User: The target is methenyltetrahydrofolate cyclohydrolase from Bacteroidota.
Target sequence: MALEMDAFLPATPYGIMTLLERYNIDTRGKNCVVIGRSRIVGRPMSILMSSKGNPGDATVTLVHSHTPNIEEYTQKADIIIVALGAPKYLKGNMIKEGAVIVDVGITRVEDDGERGYHLEGDVDYETCEPKASWITPVPGGVGPMTRAMLMKNTLLAYKRYNK
Starting minibinder, the first reference: RHMTFDERFVERLQGLSLDQIAREWMIYVSFDYGDNEELIEGYRQDILYEARRLYGEADPELYEEIREFTHRIFDRIFAAMRAAQ

Folding the sequences together gives this model.
Amino acid sequence: MALEMDAFLPATPYGIMTLLERYNIDTRGKNCVVIGRSRIVGRPMSILMSSKGNPGDATVTLVHSHTPNIEEYTQKADIIIVALGAPKYLKGNMIKEGAVIVDVGITRVEDDGERGYHLEGDVDYETCEPKASWITPVPGGVGPMTRAMLMKNTLLAYKRYNK
Amino acid sequence: RHMTFDERFVERLQGLSLDQIAREWMIYVSFDYGDNEELIEGYRQDILYEARRLYGEADPELYEEIREFTHRIFDRIFAAMRAAQ
């Protein structure tokens, strides 16, 4: 996997906490696993999730590439935050039903498309999404809606209430 | 079957003003791109390209509405980002 400095800035830890709050994801008293111990994402997220508050007040286990049997931790987790930079690392057989999945990883993968690349996250969306209670979108918008369809639905929501 | 993130995102937009919708979109795109304006501009262009492919011939009026609305949203995002500098 090649490192591309200008294309792969991670989401901010405070931005992630804001997202959890906006979607009413209850973190208090939950078992949280952070996969990846980077200075800019994994470690700050482990601190924020274990801090007083909601979001916050979680029991956090920080795992990494040298942790043996990572699935033993992820299979019990209520909340999993993945920040490895390893495309499709987290698979559906590694999570329990109802898990909350936060995919922080972004990797640029070259392809034959119009831009010549697409973005992939650290979560195998196809196998994790059916089991997750809440999962962040695939980077670059490859979920059930395309980016244009999401904007179309935004327009329709706006017009409905702001004639 | 539970709602996807994108479906929950759209549900959250009901009843919001244009400025509030732009803020929700700023949070959405910042999740992947942070404050990188070049990447966020790329996202705007991807929306426009996809909308042209989906609706440009099939429903040109809808395409133009999406295009104009996309600019209204992203112009506000960039204005907010610059104000924070």
The structures and the binding outcomes discussed here all come from computation; none has been measured. Were the binder to carry H2R in its N-terminal loop and R23Q in its second helix, how would it fare against the target relative to the reference?

Advisor: Likely better than the reference. Binder H2 hydrogen-bonds to the backbone of target E129 and A132, whereas R2 has only light contact with A132 and S133. Binder R23 sits near target R22, positive facing positive; Q23 is neutral and touches R22 only lightly. Easing that repulsion may help, but the two substitutions arrive together, so neither can be credited alone. Both are carried forward: the reference now has R2 and Q23.

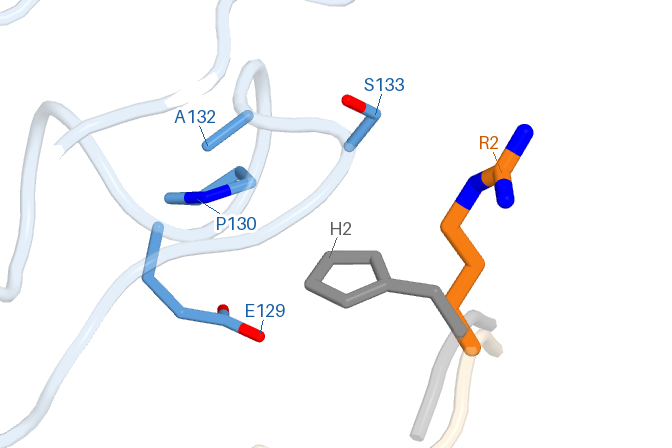
H2R in the binder's N-terminal loop near target residues E129, P130, A132 and S133, with the old side chain in gray, the new one in orange and the target's residues in blue. Dashes in these pictures mark polar contacts in a single prediction; the text goes by what most predictions agree on, which may be fewer bonds.

User: Next, a mutant with L18I and Y28G, both in helix 2. Is this pair deleterious to binding of the target?

Advisor: Yes, deleterious, by prediction. I18 still rests against target Y158, as L18 does. The larger change is at position 28, where Y28 lies against P137 and L150 of the target and G28 has no lasting contact with it. Binder R8 also loses its contacts with Y23 and W134. Glycine has no side chain to fill the space left by the tyrosine ring, which probably contributes, though L18I is not tested separately. The reference keeps L18 and Y28.

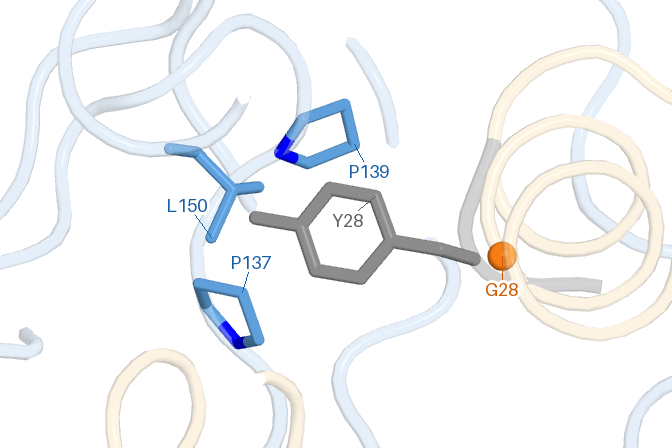
Y28G in binder helix 2, shown with target residues P137, P139 and L150.

User: Up, down, or flat: predicted binding after F5V, in helix 1?

Advisor: Down. F5 reaches a broad patch of the target: L19, Y23, W134, I135, T136 and P137. V5 keeps Y23, W134 and P137 but loses the other three. Nearby, binder R8 gives up a hydrogen bond to the backbone of S133. The likely reason is size: valine is smaller than phenylalanine and has no aromatic ring, so it covers less of this largely hydrophobic patch. F5 stays in the reference.

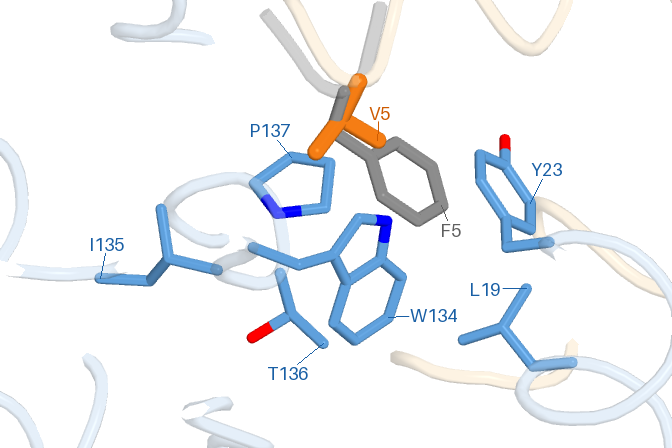
F5V in binder helix 1, shown with target residues L19, Y23, W134, I135, T136 and P137.

User: Were the binder to carry F69L, in helix 4, how would it fare relative to the reference?

Advisor: Likely on par with the reference. F69 touches M151, T154, L155 and Y158 on the target, and L69 touches the same four. Both side chains are hydrophobic, and either seems able to serve here. Small shifts occur elsewhere: R2 gains a hydrogen bond to the backbone of E129, while T4 loses P144 and Y28 loses P137. With no predicted gain, the substitution is not adopted, and F69 remains.

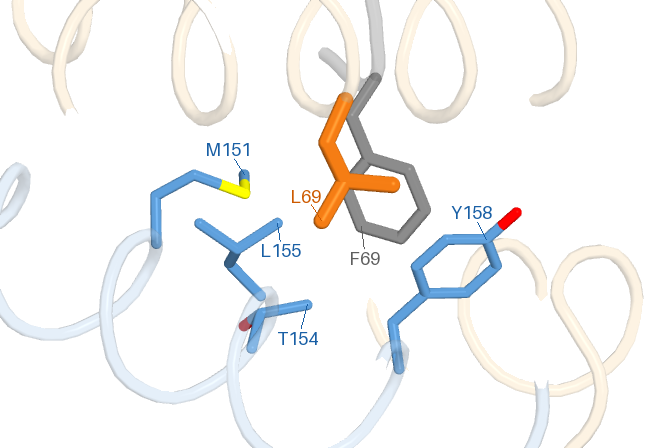
F69L in binder helix 4, shown with target residues M151, T154, L155 and Y158.

User: Now Q23R and F69L together, which puts arginine back at position 23. Is the pair deleterious to binding of the target?

Advisor: No, it is predicted to be neutral. L69 again keeps all four of F69's contacts. R23 is once more close to the like charge of target R22, but it also forms a salt bridge with target D6 and touches M5. The attraction to D6 may offset the repulsion from R22. That tempers the first result: arginine at 23 is not clearly harmful in this setting. The reference is unchanged, with Q23 and F69.

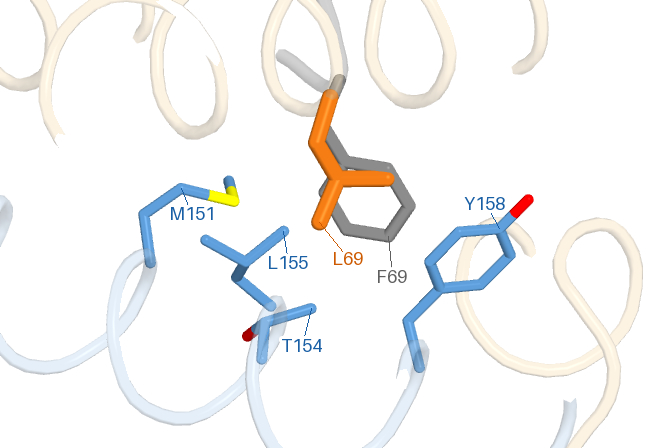
F69L from the Q23R and F69L mutant, shown with target residues M151, T154, L155 and Y158.

User: Up, down, or flat: predicted binding after E24Q and F31M, both in helix 2?

Advisor: Down. E24 forms a salt bridge with target R22; Q24, which is neutral, has only slight contact with it. M31 keeps F31's contacts with L19 and T136 and adds P137, so its contact list does not look poorer. Losing the charge pair is a plausible cause, but a methionine in place of an aromatic ring could matter too, and this mutant cannot separate them. The reference retains E24 and F31.

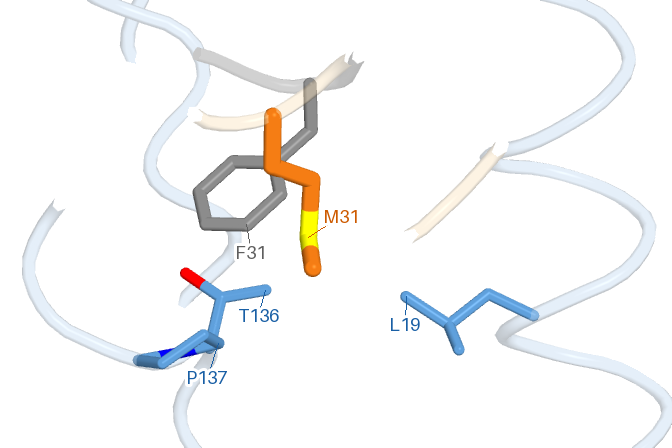
F31M in binder helix 2, with the old binder laid onto the new pose and target residues L19, T136 and P137 drawn.

User: Were the binder to carry D32N, also in helix 2, how would it fare relative to the reference?

Advisor: Likely better than the reference. D32 lies against V104, I106 and P139 of the target. N32 keeps I106 and P139 and hydrogen-bonds to the backbone of D103 and V104. Asparagine is close to aspartate in size but neutral, so it probably suits a site beside the target's acidic D103 better. Binder F31 also gains a hydrogen bond from its own backbone to T12. D32N is carried forward, so the reference now has R2, Q23 and N32.

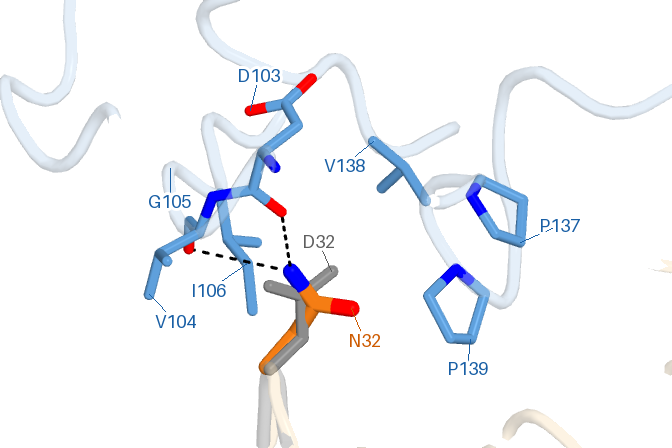
D32N in binder helix 2, shown with target residues D103, V104, G105, I106, P137, V138 and P139.

User: Position 24 again, this time as a single substitution: is E24H deleterious to binding of the target?

Advisor: Yes, deleterious, by prediction. H24 brushes R22 but does not replace the salt bridge that E24 makes with it. Other contacts shift as well: R2 loses a hydrogen bond to the backbone of P130, and I27 trades L19 for L9. The simplest inference is that R22 favors a negatively charged partner, which histidine is not. E24 stays.

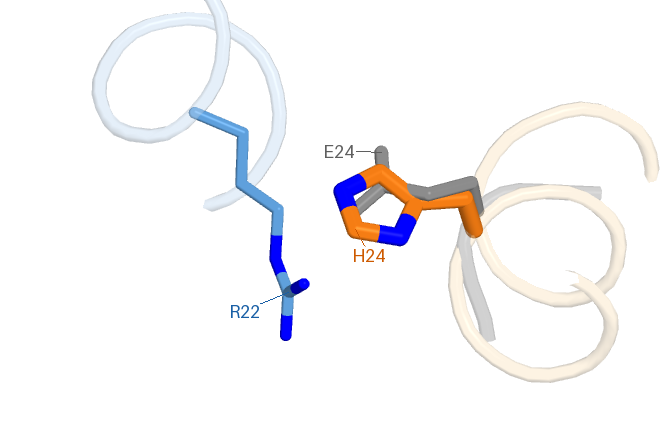
E24H in binder helix 2, shown with target residue R22.

User: Up, down, or flat: predicted binding after E24K?

Advisor: Down. K24 has no lasting contact with the target, so both the salt bridge to R22 and the contact around it are gone. R2 again loses its hydrogen bond to the backbone of P130, and R8 loses Y23, while W25 gains contact with T154. Lysine reverses the charge at a site facing arginine, so repulsion probably replaces attraction. The reference still has E24.

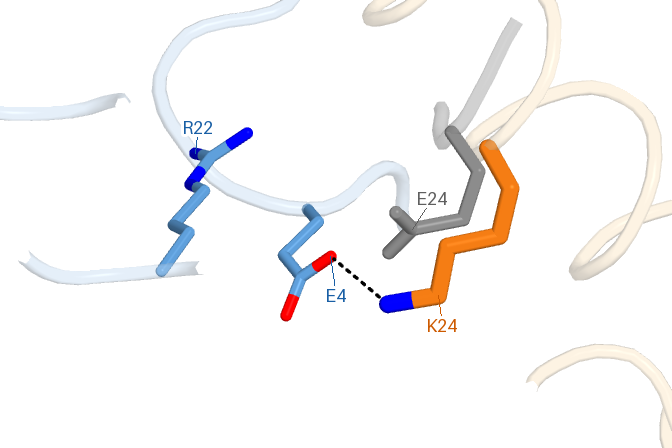
E24K in binder helix 2, shown with target residues E4 and R22.

User: Were the binder to carry L54R in helix 3 along with F69L in helix 4, how would it fare relative to the reference?

Advisor: Likely far better than the reference. The direct contacts hardly explain such a large change. L54 only grazes T146 and A148, and so does R54; L69 keeps F69's four contacts. Elsewhere in helix 4, E65 gains L155, I66 gains M151 and R72 gains a hydrogen bond to Y158. F69L alone was predicted flat, which hints that L54R matters, but that comparison used an earlier reference without N32. Both substitutions are carried forward: the reference now has R2, Q23, N32, R54 and L69.

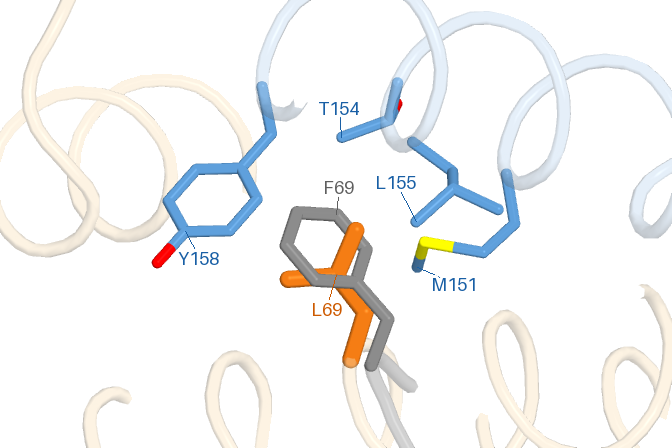
F69L from the L54R and F69L mutant, shown with target residues M151, T154, L155 and Y158.

User: Is I66V, in helix 4, deleterious to binding of the target?

Advisor: Yes, deleterious, by prediction. V66 touches the same target residues as I66, M151 and K152, so the list of partners does not reveal the cause. Valine is one carbon smaller, and a looser fit against M151 is a reasonable guess. Farther away, F31 loses its contact with P139. I66 remains in the reference.

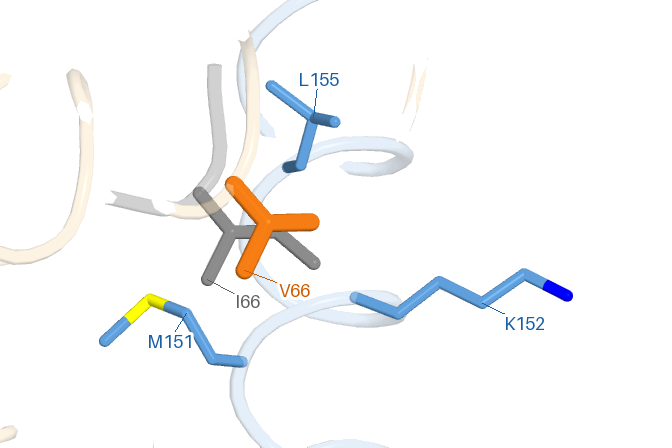
I66V in binder helix 4, shown with target residues M151, K152 and L155.

User: Up, down, or flat: predicted binding after L13V in helix 1 and E65R in helix 4?

Advisor: Down, and by a large margin. V13 loses L13's contact with T154 and only grazes A157. R65 still touches L155, but the salt bridge between E65 and target K159 is gone. Y28, F31 and Y43 all lose P139 as well. Placing a positive side chain near a lysine is a likely source of trouble, but the smaller side chain at 13 may also contribute, and the two are not separated. The reference keeps L13 and E65.

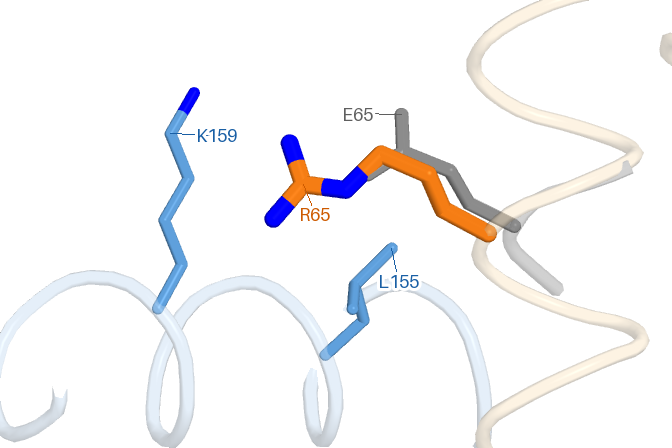
E65R in binder helix 4, shown with target residues L155 and K159.

User: Were the binder to carry Y28R, in helix 2, how would it fare relative to the reference?

Advisor: Likely worse than the reference. Y28 touches P137, P139 and L150; R28 keeps only L150. Binder T4 and D6 both lose P144, and D6 loses its hydrogen bond to the backbone of M145. Q23 gains M5 and F31 gains V102, evidently without making up the difference. A charged, flexible arginine is probably a poor substitute for an aromatic ring beside two prolines and a leucine. Y28 stays.

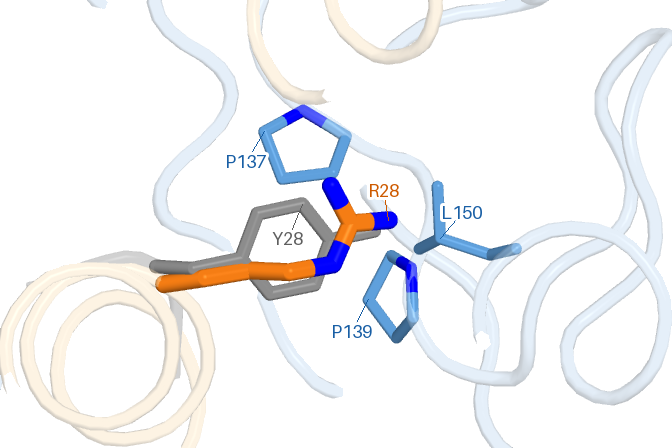
Y28R in binder helix 2, shown with target residues P137, P139 and L150.

User: Is a mutant with T4S in the N-terminal loop and S30Q in helix 2 deleterious to binding of the target?

Advisor: Yes, strongly deleterious, by prediction. T4 touches P144 and S30 touches F8; neither S4 nor Q30 keeps a lasting contact with the target. D6 again loses P144 and its hydrogen bond to the backbone of M145, and Y28 loses P139. Glutamine is bulkier than serine and may not fit against F8, but this mutant alone cannot say which substitution does the damage. The reference holds on to T4 and S30.

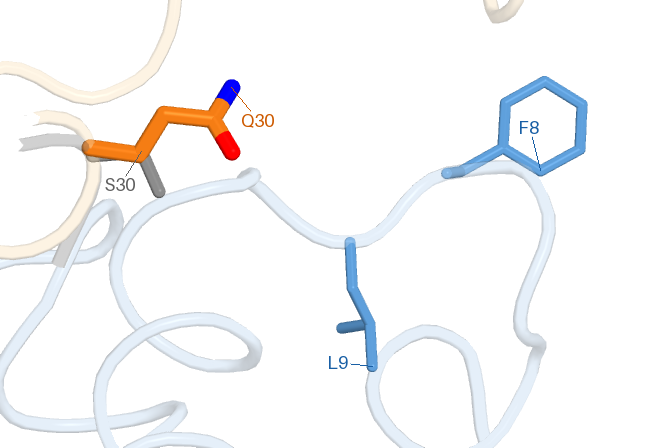
S30Q from the T4S and S30Q mutant, shown with target residues F8 and L9.

User: Then S30Q by itself: up, down, or flat for predicted binding?

Advisor: Down, again by a large margin. Q30 leaves F8 and only grazes A11. D6 loses the same P144 and M145 interactions, and I27 loses L19. So S30Q is enough to cause a large predicted loss without T4S, most likely because a longer polar side chain does not suit a place where a small one sits against F8. The contribution of T4S remains unknown. S30 stays.

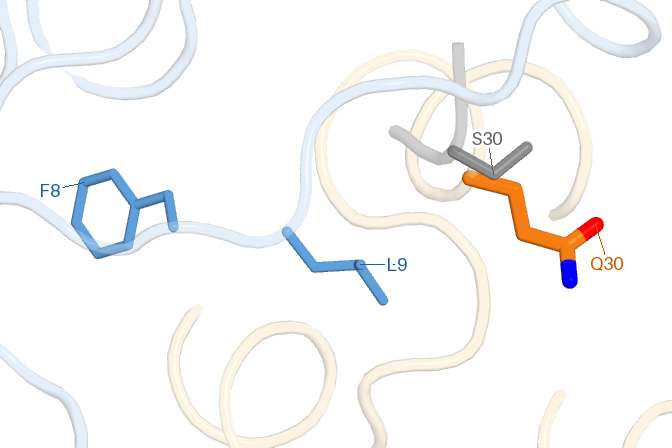
S30Q as a single substitution in binder helix 2, shown with target residues F8 and L9.

User: Were the binder to carry both Y28R and I66V, how would it fare relative to the reference?

Advisor: Likely worse than the reference. Here R28 keeps P137 and L150 but loses P139, while V66 still touches M151 and K152. D6 once more loses P144 and the backbone of M145. Each substitution is also predicted to weaken binding alone, so the result is consistent with both: an aromatic ring lost at 28, and a slightly smaller side chain at 66. Neither is adopted.

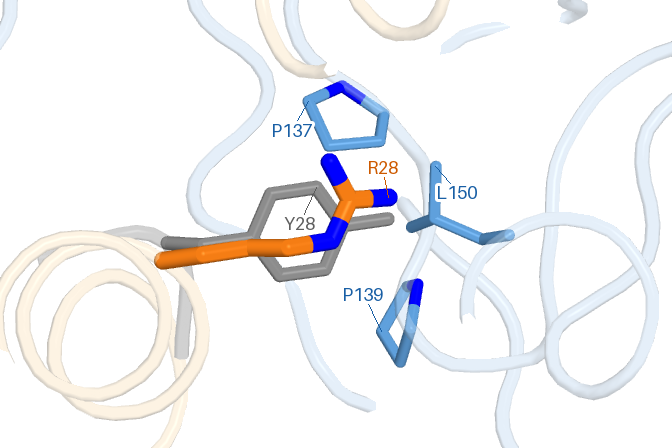
Y28R from the Y28R and I66V mutant, shown with target residues P137, P139 and L150.

User: Is the combination of T4S and R8L, near the start of the binder, deleterious to binding of the target?

Advisor: Yes, strongly deleterious, by prediction. S4 trades P144 for slight contact with E129. R8 hydrogen-bonds to the backbone of Y23 and lies against Y23 and W134; L8 keeps only the contact with Y23. R2 gains a salt bridge with E129, but that does not rescue the mutant. Leucine cannot make a side-chain hydrogen bond, which probably hurts, although the share due to T4S is unresolved. T4 and R8 remain in the reference.

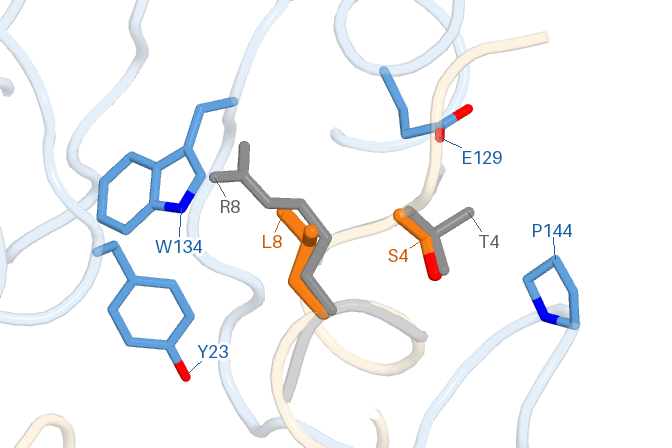
T4S and R8L near the binder's N-terminus, shown with target residues Y23, E129, W134 and P144.

User: Up, down, or flat: predicted binding after I66V and M81I, both in helix 4?

Advisor: Down. Both new side chains keep their old partners: V66 touches M151 and K152, and I81 touches F8. D6 loses P144 and the backbone of M145, and Y28 loses P139, while F31 gains P137. I66V is predicted to be harmful alone, so it may account for the loss; M81I cannot be judged from this pairing. The reference is unchanged.

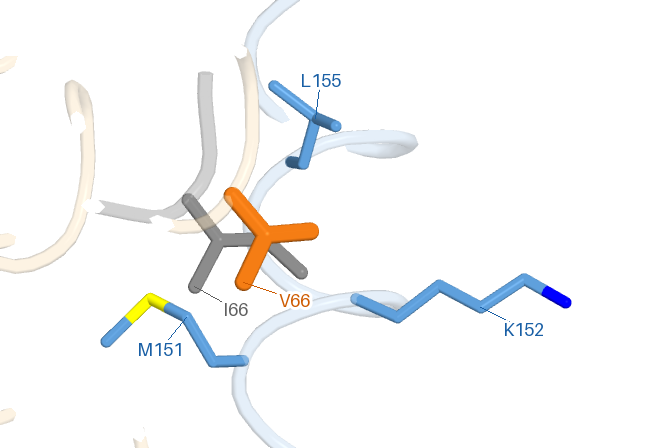
I66V from the I66V and M81I mutant, shown with target residues M151, K152 and L155.

User: Which design is the overall best, then?

Advisor: The reference carrying H2R, R23Q, D32N, L54R and F69L, which is predicted to bind far better than the starting design.
Best design: RRMTFDERFVERLQGLSLDQIAQEWMIYVSFNYGDNEELIEGYRQDILYEARRRYGEADPELYEEIRELTHRIFDRIFAAMRAAQ

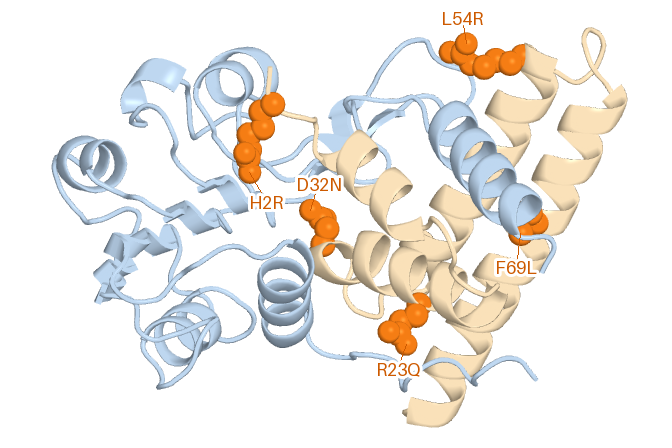
The whole final complex, with the target in pale blue, the binder in pale orange and the side chains that differ from the start as orange spheres.

User: What does this target want from a binder?

Advisor: The predictions favor matching charge at the edges and hydrophobic shape in the middle.

At position 24, keep a glutamate facing target R22. Histidine and lysine are each predicted to be worse alone, and glutamine is worse alongside F31M. Glutamate at 65, paired with K159, looks valuable for the same reason, though its only test also changes L13. D46 and E50 form salt bridges with R147, and D46 also pairs with R115; these look sensible to keep, but no substitution tests them.

At position 5, a phenylalanine suits the patch around L19, Y23, W134 and P137, and valine is too small. At 28, a tyrosine suits P137, P139 and L150: arginine is predicted to be worse alone, and glycine is worse alongside L18I. At 66, isoleucine is favored over valine against M151 and K152. Position 69 is more forgiving, since phenylalanine and leucine reach the same residues and come out level when compared alone.

Position 30 needs a small side chain beside F8; glutamine there is predicted to be very costly. At 32, neutral asparagine is favored over aspartate, next to the backbone of D103 and V104. R8 appears useful for its hydrogen bond to the backbone of Y23, but it is tested only together with T4S.

Some gains remain shared. H2R and R23Q help as a pair, and arginine at 23 is tolerated in a later mutant. L54R and F69L give a large predicted gain together that the contacts do not explain.

What to avoid, then, is positive charge facing R22 or K159, a small or charged side chain in place of the aromatic rings at 5 and 28, and bulk at position 30.